# Reshaping a nanobody against ArgJ

The target is the bacterial arginine biosynthesis bifunctional protein ArgJ.

Target sequence: MKDGEGATKLITIEVKDADDEKEAEKAAFTVANSKLVKTAIYGNDSNWGRIMAALGYSGIKFNEENVSIHLGNIKVVNKGTGTGKDAEANNYLKNNIEVSILINLNKGSASAKVLTCDLTEEYIRVNAEYRT

Starting nanobody, numbered sequentially along the chain: QVQLQESGGGLVQAGGSLRLSCAASGSTLRRIFTGWYRQAPGKQRELLASITSGGSTNYADSVKDRFTISRDNAKNTVYLQINSLKPEDTAVYYCNSDFVDDDGDEDSYWGQGTQVTVSS

Co-folded model of the target and the binder:
Amino acid sequence: MKDGEGATKLITIEVKDADDEKEAEKAAFTVANSKLVKTAIYGNDSNWGRIMAALGYSGIKFNEENVSIHLGNIKVVNKGTGTGKDAEANNYLKNNIEVSILINLNKGSASAKVLTCDLTEEYIRVNAEYRT
Amino acid sequence: QVQLQESGGGLVQAGGSLRLSCAASGSTLRRIFTGWYRQAPGKQRELLASITSGGSTNYADSVKDRFTISRDNAKNTVYLQINSLKPEDTAVYYCNSDFVDDDGDEDSYWGQGTQVTVSS
């Protein structure tokens, strides 16, 4: 364990309205493991484009034009298009230790949820400092 | 190693237009996300527009009616069309792109920037 050391946020990623549970899990896992999504969250940057990009390379079949994304209660993507609420979403990230990313694929009824954190990025930095 | 080369900047009169280009070279990695940013002296770098490999776009409210982001996959180039330019658009414009390999390892790269100067 180095639980809590170096980490600043706990992140819940939920994918809803997928064709089946395996597809929802694959999408959620890919977003959860994206270091660029984690880096954006660590920096209090809503950068939902990185979330969408991770969905894109996850290998699931979907239409980006059907996707909505929420950070907490703030809808940052509606029908594949940014809503202009990036500043509000940035404040949500800045002010919360536990953050949620909700992704609606709007193609089915299956869902999956993955918990992760930004620990990997911060943990690596902390360890590098001790070794130097 | 990936290199991003911005081009298309320069001096332009207010009301004019430019097309900025961000060409990627030096890698077979998949380009999955590109953002165009600008930074004026003494200001923070701000995101203007972005595009995913799937075609989803995002625009800052300040530019959404004047700027258009697009891509040409055959040329591995992302464009920013900047219309109806105003003196306050004067800045260095930067391209940032994310790439992924077959193992899901991501990297992010910045170009050197291209100067846009808008005279009144």

Every structure and every effect on binding here is computed, not measured.

## Mutant 1

Assume Val100 to Leu and Asp107 to Ser are introduced in the binder's CDR3. Is binding predicted to drop? Yes, sharply. Val100 rests against target Tyr57 and Asp107 forms a salt bridge with target Lys35, but neither replacement holds a contact, and the binder shifts. Either loss could be responsible, and the starting design remains the incumbent.

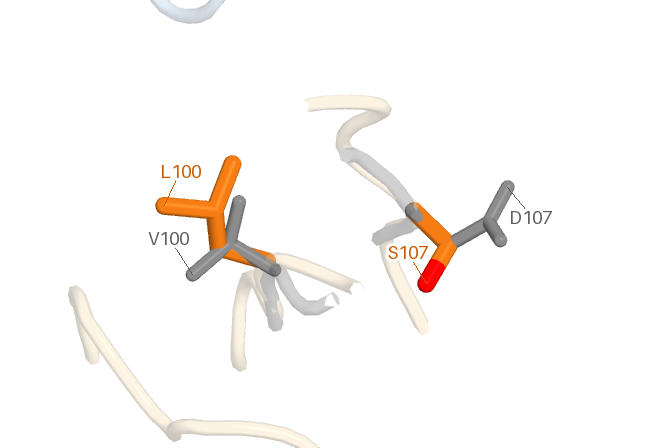
Asp107 to Ser and Val100 to Leu, with the old binder laid onto the new pose, old side chains gray and new ones orange; target residues, elsewhere blue, are too distant to draw. The close-ups each come from a single predicted structure, whose polar contacts are dashed; the text follows the consensus of the predictions, so the two can differ.

## Mutant 2

How does Arg30 to Leu with Glu106 to Leu fare against the incumbent? Far worse, by prediction, with no reliable placement on the target. In the incumbent, CDR1's Arg30 leans on target Tyr57, while Glu106 hydrogen-bonds to target Ser34, Tyr57 and the backbone of Lys35 and Leu36. Leucine's side chain cannot hydrogen-bond, which may contribute.

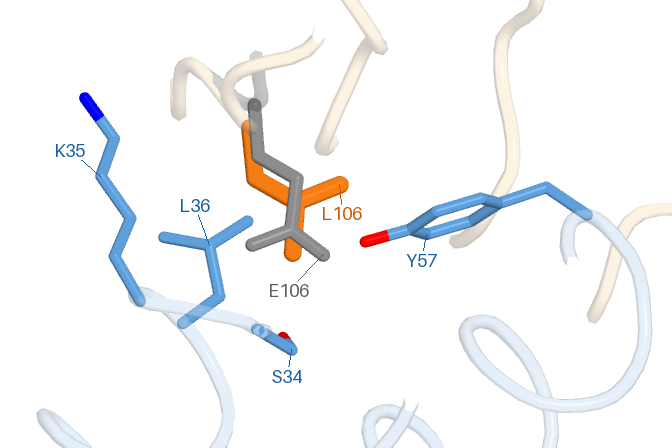
Glu106 to Leu, laid onto the earlier pose beside target Ser34, Lys35, Leu36 and Tyr57.

## Mutant 3

Does a mutant with Gly54 to Arg, Ser56 to Asn and Asp98 to Lys bind more tightly? No, it is predicted to bind far less tightly, and its pose is uncertain. In CDR2, Gly54 grazes target Glu64 and Ser56 hydrogen-bonds to it. CDR3's Asp98 pairs with target Arg50, so lysine there plausibly turns attraction into repulsion.

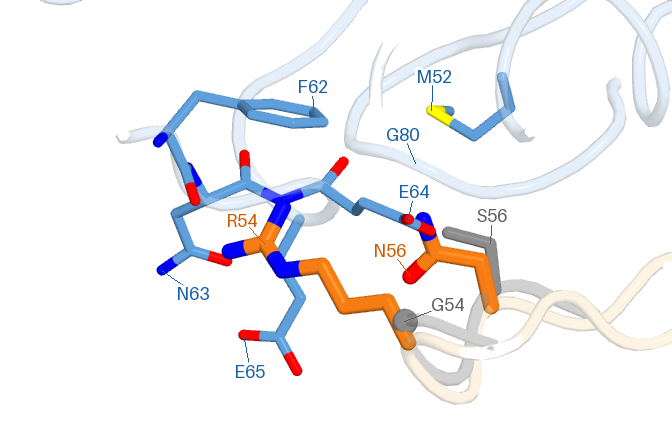
Ser56 to Asn and Gly54 to Arg, laid onto the earlier pose near target Met52, Phe62 and Glu64.

## Mutant 4

Do Ile32 to Asn and Asp107 to Glu weaken or strengthen the association? They are predicted to weaken it. CDR1's Ile32 lies against target Ala53 and Tyr57; asparagine keeps Ala53, hydrogen-bonding to its backbone, but loses the tyrosine. Glu107 preserves the charge yet drops the bridge to target Lys35, so side-chain length may matter there.

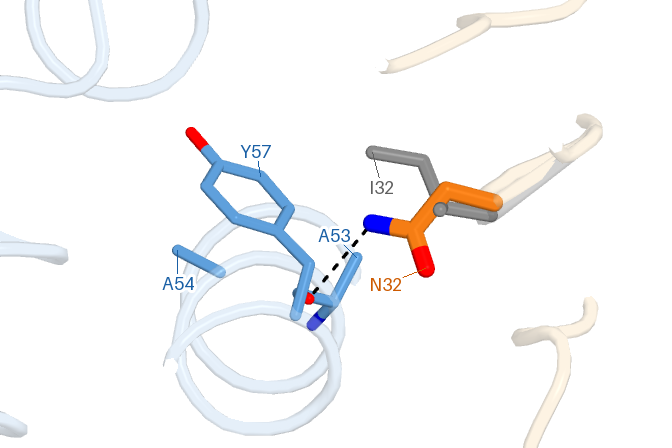
Ile32 to Asn beside target Ala53, Ala54 and Tyr57.

## Mutant 5

Suppose we introduce Thr52 to Leu and Gly54 to Pro. Is binding predicted to fall? Yes, steeply, and no trustworthy pose emerges. Binder Thr52 touches target Met52 and hydrogen-bonds to target Glu64. Leucine is bulkier and proline restricts the backbone, so either might distort CDR2.

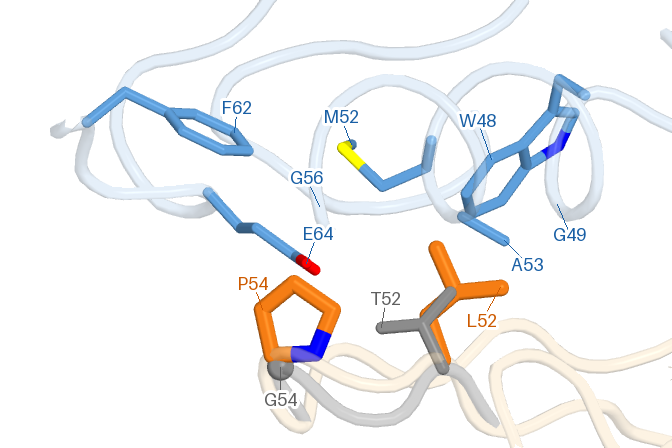
Thr52 to Leu and Gly54 to Pro, laid onto the earlier pose near target Trp48, Met52, Phe62 and Glu64.

## Mutant 6

How would you rate Arg30 to Gln, Ser56 to Asp and Gly104 to Phe against the incumbent? The prediction is far worse, without a dependable pose. Arg30 contacts target Tyr57, which CDR3's Gly104 only brushes. Asp56 would replace a hydrogen-bond partner of target Glu64 with a like charge, a plausible but unisolated cause.

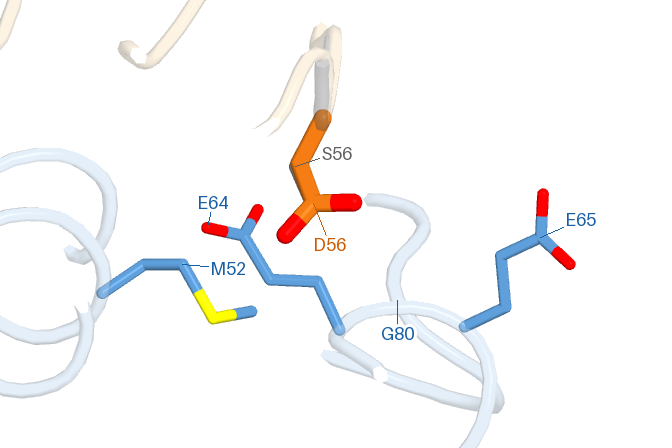
Ser56 to Asp, laid onto the earlier pose near target Met52, Glu64 and Glu65.

## Mutant 7

Do Asp98 to Trp and Glu106 to Gln give a tighter binder? No, the modelled binding is much weaker, in a different pose. Trp98 lies against target Leu36, Thr39 and Arg50 but cannot form the salt bridge. Gln106 merely touches target Lys35, with none of glutamate's hydrogen bonds. The target's Arg50 loses its acidic partner with no replacement, which may matter.

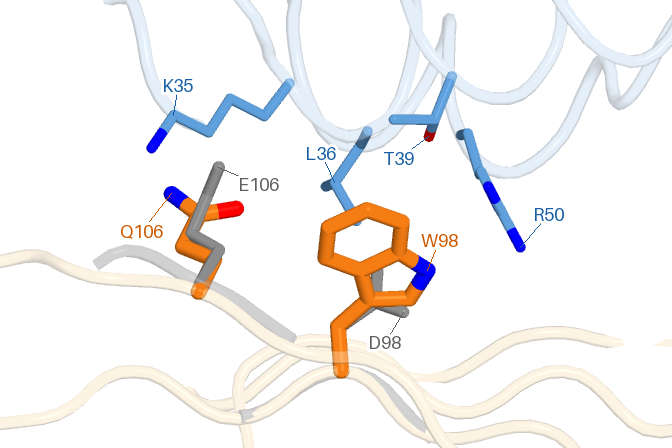
Glu106 to Gln and Asp98 to Trp, with the old binder laid onto the new pose, near target Lys35, Leu36, Thr39 and Arg50.

## Mutant 8

Do Glu106 to Arg and Asp107 to Gly loosen or tighten the complex? They are predicted to loosen it greatly, leaving the pose unresolved. Both original acids engage target Lys35. Removing them and adding a positive charge beside that lysine is probably unfavorable.

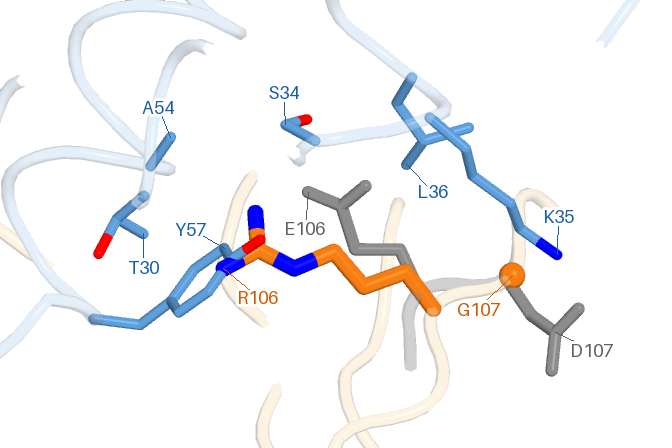
Glu106 to Arg and Asp107 to Gly, laid onto the earlier pose near target Ser34, Lys35, Leu36 and Tyr57.

## Mutant 9

Assume Gly54 to Phe and Ser56 to Val are made. Is binding expected to drop? No, it is predicted to rise, and this mutant becomes the incumbent. Where glycine hardly reached the target, Phe54 settles against its Met52, Gly56, Phe62 and Glu64. Val56 meets target Trp48, Met52 and Glu64.

The hydrogen bonds from binder positions 52 and 56 to target Glu64 disappear. Covering this largely nonpolar patch seems to be worth more, though the two substitutions share the credit.

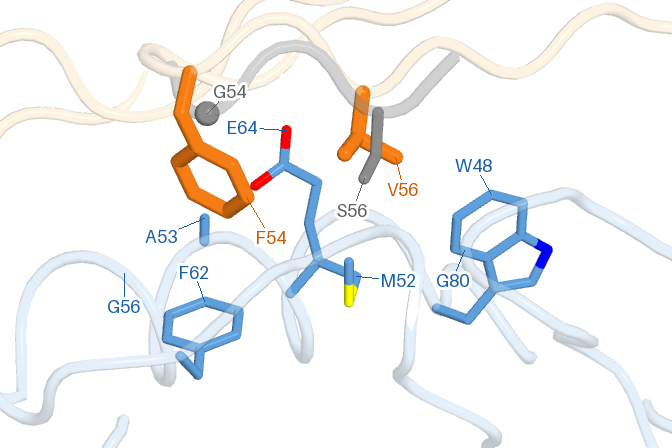
Ser56 to Val and Gly54 to Phe among target Trp48, Met52, Gly56, Phe62 and Glu64.

## Mutant 10

How does Phe33 to Tyr with Asp98 to Glu compare with the incumbent? It is predicted to fare worse. CDR1's Phe33 covers target Gly49, Arg50 and Ala53; tyrosine gains a hydrogen bond to target Asn47 but leaves Ala53. Glu98 still touches target Leu36 but loses the bridge to Arg50, and binder Asn96 also loses its hydrogen bond to that arginine. The right charge apparently needs the right geometry too.

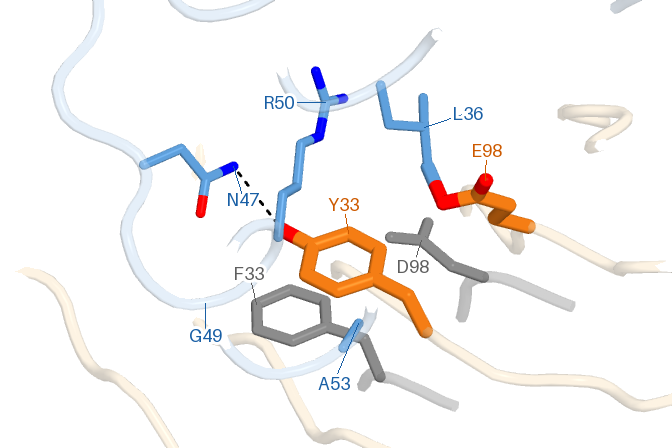
Phe33 to Tyr and Asp98 to Glu near target Leu36, Asn47, Gly49, Arg50 and Ala53.

## Mutant 11

Does the mutant with Arg30 to Ser and Glu106 to Met bind more tightly? No, less tightly, in the prediction. Ser30 gives up an already faint contact with target Tyr57, and binder Ile32 loses that ring too. Met106 stays against target Ser34, Leu36 and Tyr57 and keeps its backbone bond to Lys35, but the side-chain hydrogen bonds are gone. Either loss may count.

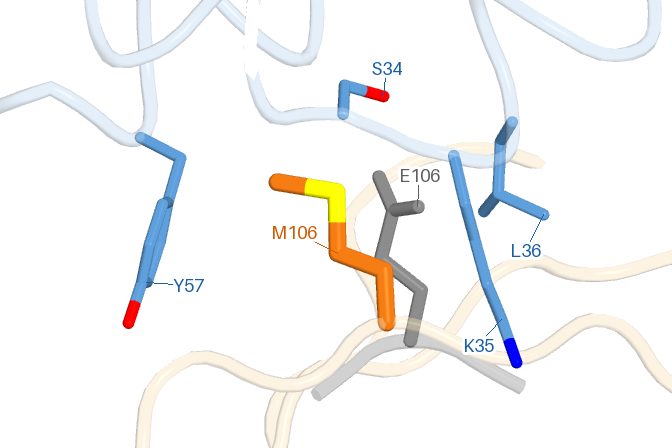
Glu106 to Met beside target Ser34, Lys35, Leu36 and Tyr57.

## Mutant 12

Do Ile32 to Leu and Phe33 to Leu weaken or strengthen the association? They are predicted to weaken it greatly. Leu32 still meets target Tyr57, and Leu33 keeps target Gly49 and Arg50 while losing Ala53. Binder Asn96 lets go of target Arg50, and Glu106 no longer nestles against target Lys35. These modest changes do not readily explain so large a fall.

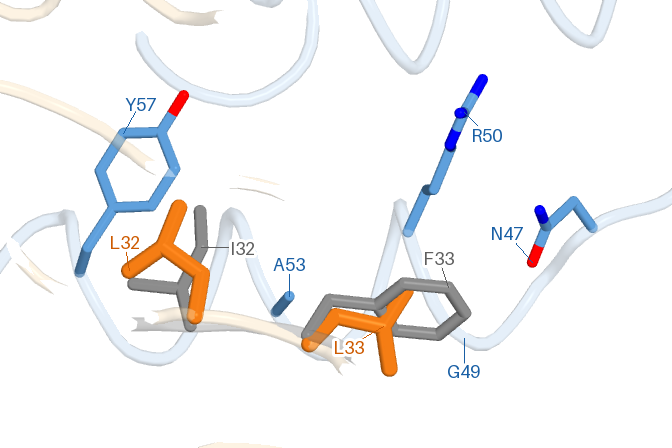
Phe33 to Leu and Ile32 to Leu near target Gly49, Arg50, Ala53 and Tyr57.

## Mutant 13

Suppose Phe33 to Tyr comes with Thr57 to Met. Is binding predicted to drop? No, it stays about level, and the incumbent stands. Tyr33 again trades target Ala53 for a hydrogen bond to Asn47, while CDR2's position 57 only skims target Trp48 with either side chain. This suggests that Glu98 was the costlier substitution in mutant 10.

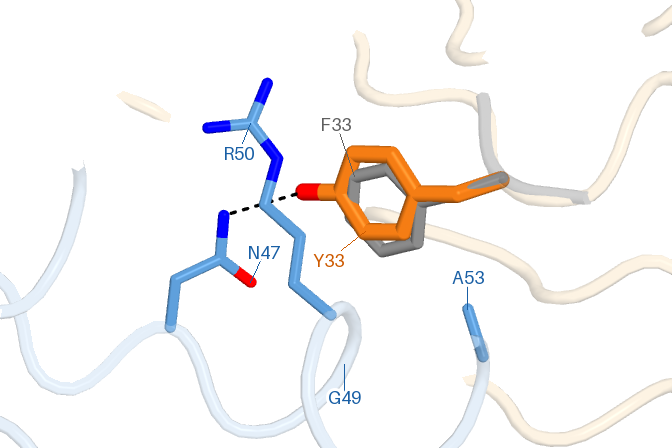
Phe33 to Tyr beside target Asn47, Gly49, Arg50 and Ala53.

## Mutant 14

How does the combination of Asp98 to Gly, Glu106 to Ser and Ser108 to Glu fare? It is predicted to fare better, and becomes the incumbent. Gly98 gives up the salt bridge to target Arg50, but Glu108 takes it over while keeping serine's contact with target Leu36. Ser106 retains only a hydrogen bond to the backbone of target Lys35, and framework Tyr37 gains one to target Asn47.

So neither original acid is indispensable. Unlike the earlier substitutions at position 98, this one comes with a new partner for the target's arginine, which may explain the difference.

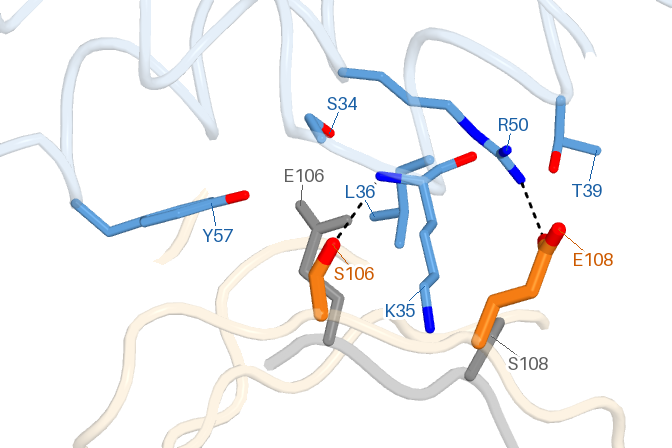
Glu106 to Ser and Ser108 to Glu near target Lys35, Leu36, Arg50 and Tyr57.

## Mutant 15

Do Phe33 to Leu and Thr34 to Asp make the binder grip more tightly? Yes, it is predicted to, and both are kept. Leu33 holds target Gly49, Arg50 and Ala53 but releases Leu36, which phenylalanine reaches in mutant 14. Binder position 34 makes no lasting target contact before or after.

Elsewhere, binder Leu47 meets target Asn47, and binder Asn58 and Ser106 gain hydrogen bonds to target Trp48 and Tyr57, respectively. The benefit may be indirect, and since Leu33 also appears in mutant 12, its value probably depends on its surroundings.

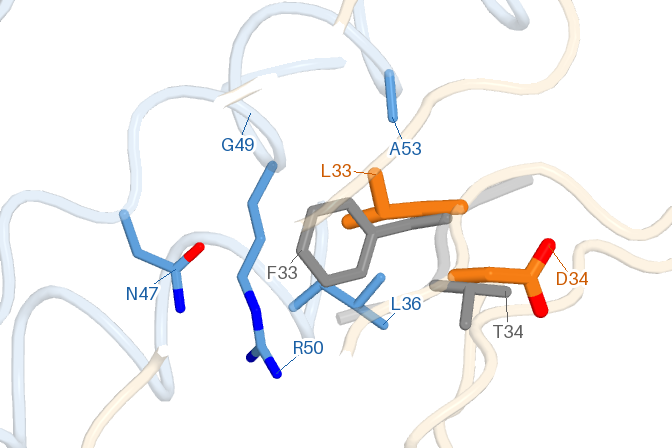
Phe33 to Leu and Thr34 to Asp near target Leu36, Asn47, Gly49, Arg50 and Ala53.

## What does this target want?

The best design combines mutants 9, 14 and 15. It is predicted to bind far better than the start, with a confidently modelled interface.

Final sequence: QVQLQESGGGLVQAGGSLRLSCAASGSTLRRILDGWYRQAPGKQRELLASITSFGVTNYADSVKDRFTISRDNAKNTVYLQINSLKPEDTAVYYCNSGFVDDDGDSDEYWGQGTQVTVSS

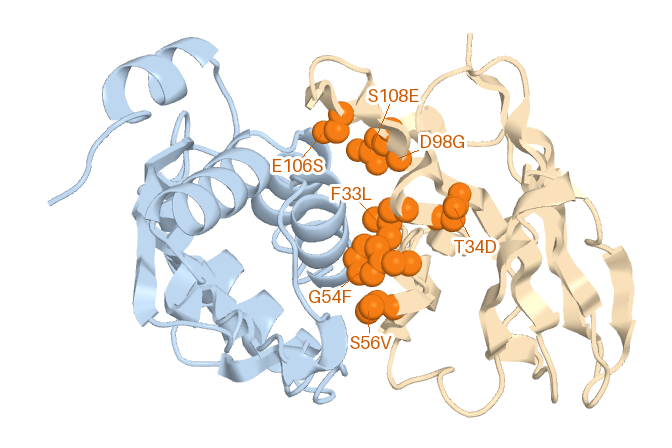
The final complex, with the target pale blue, the binder pale orange and side chains that differ from the start as orange spheres.

The predictions favor nonpolar CDR2 side chains over the target's Trp48, Met52 and Phe62: an aromatic at binder position 54 and a compact one at 56, beside Thr52. They favor an acid that reaches target Arg50, here Glu108 with glycine at 98, supported by hydrogen bonds from binder Tyr37 and Asn96.

Binder position 33 suits a hydrophobic side chain over target Gly49, Arg50 and Ala53, while Arg30, Ile32 and Val100 cover target Tyr57. Position 106 suits a hydrogen-bonding residue, serine or glutamate, that reaches target Tyr57 and the Lys35 backbone. Asp107 is worth keeping, since every mutant replacing it is predicted to bind worse, although its salt bridge is not among the final contacts.

With the caution that substitutions always come in groups here, the predictions disfavor leaving target Arg50 without an acidic partner, placing positive charge near target Arg50 or Lys35, adding an acid beside target Glu64, and putting proline at binder position 54.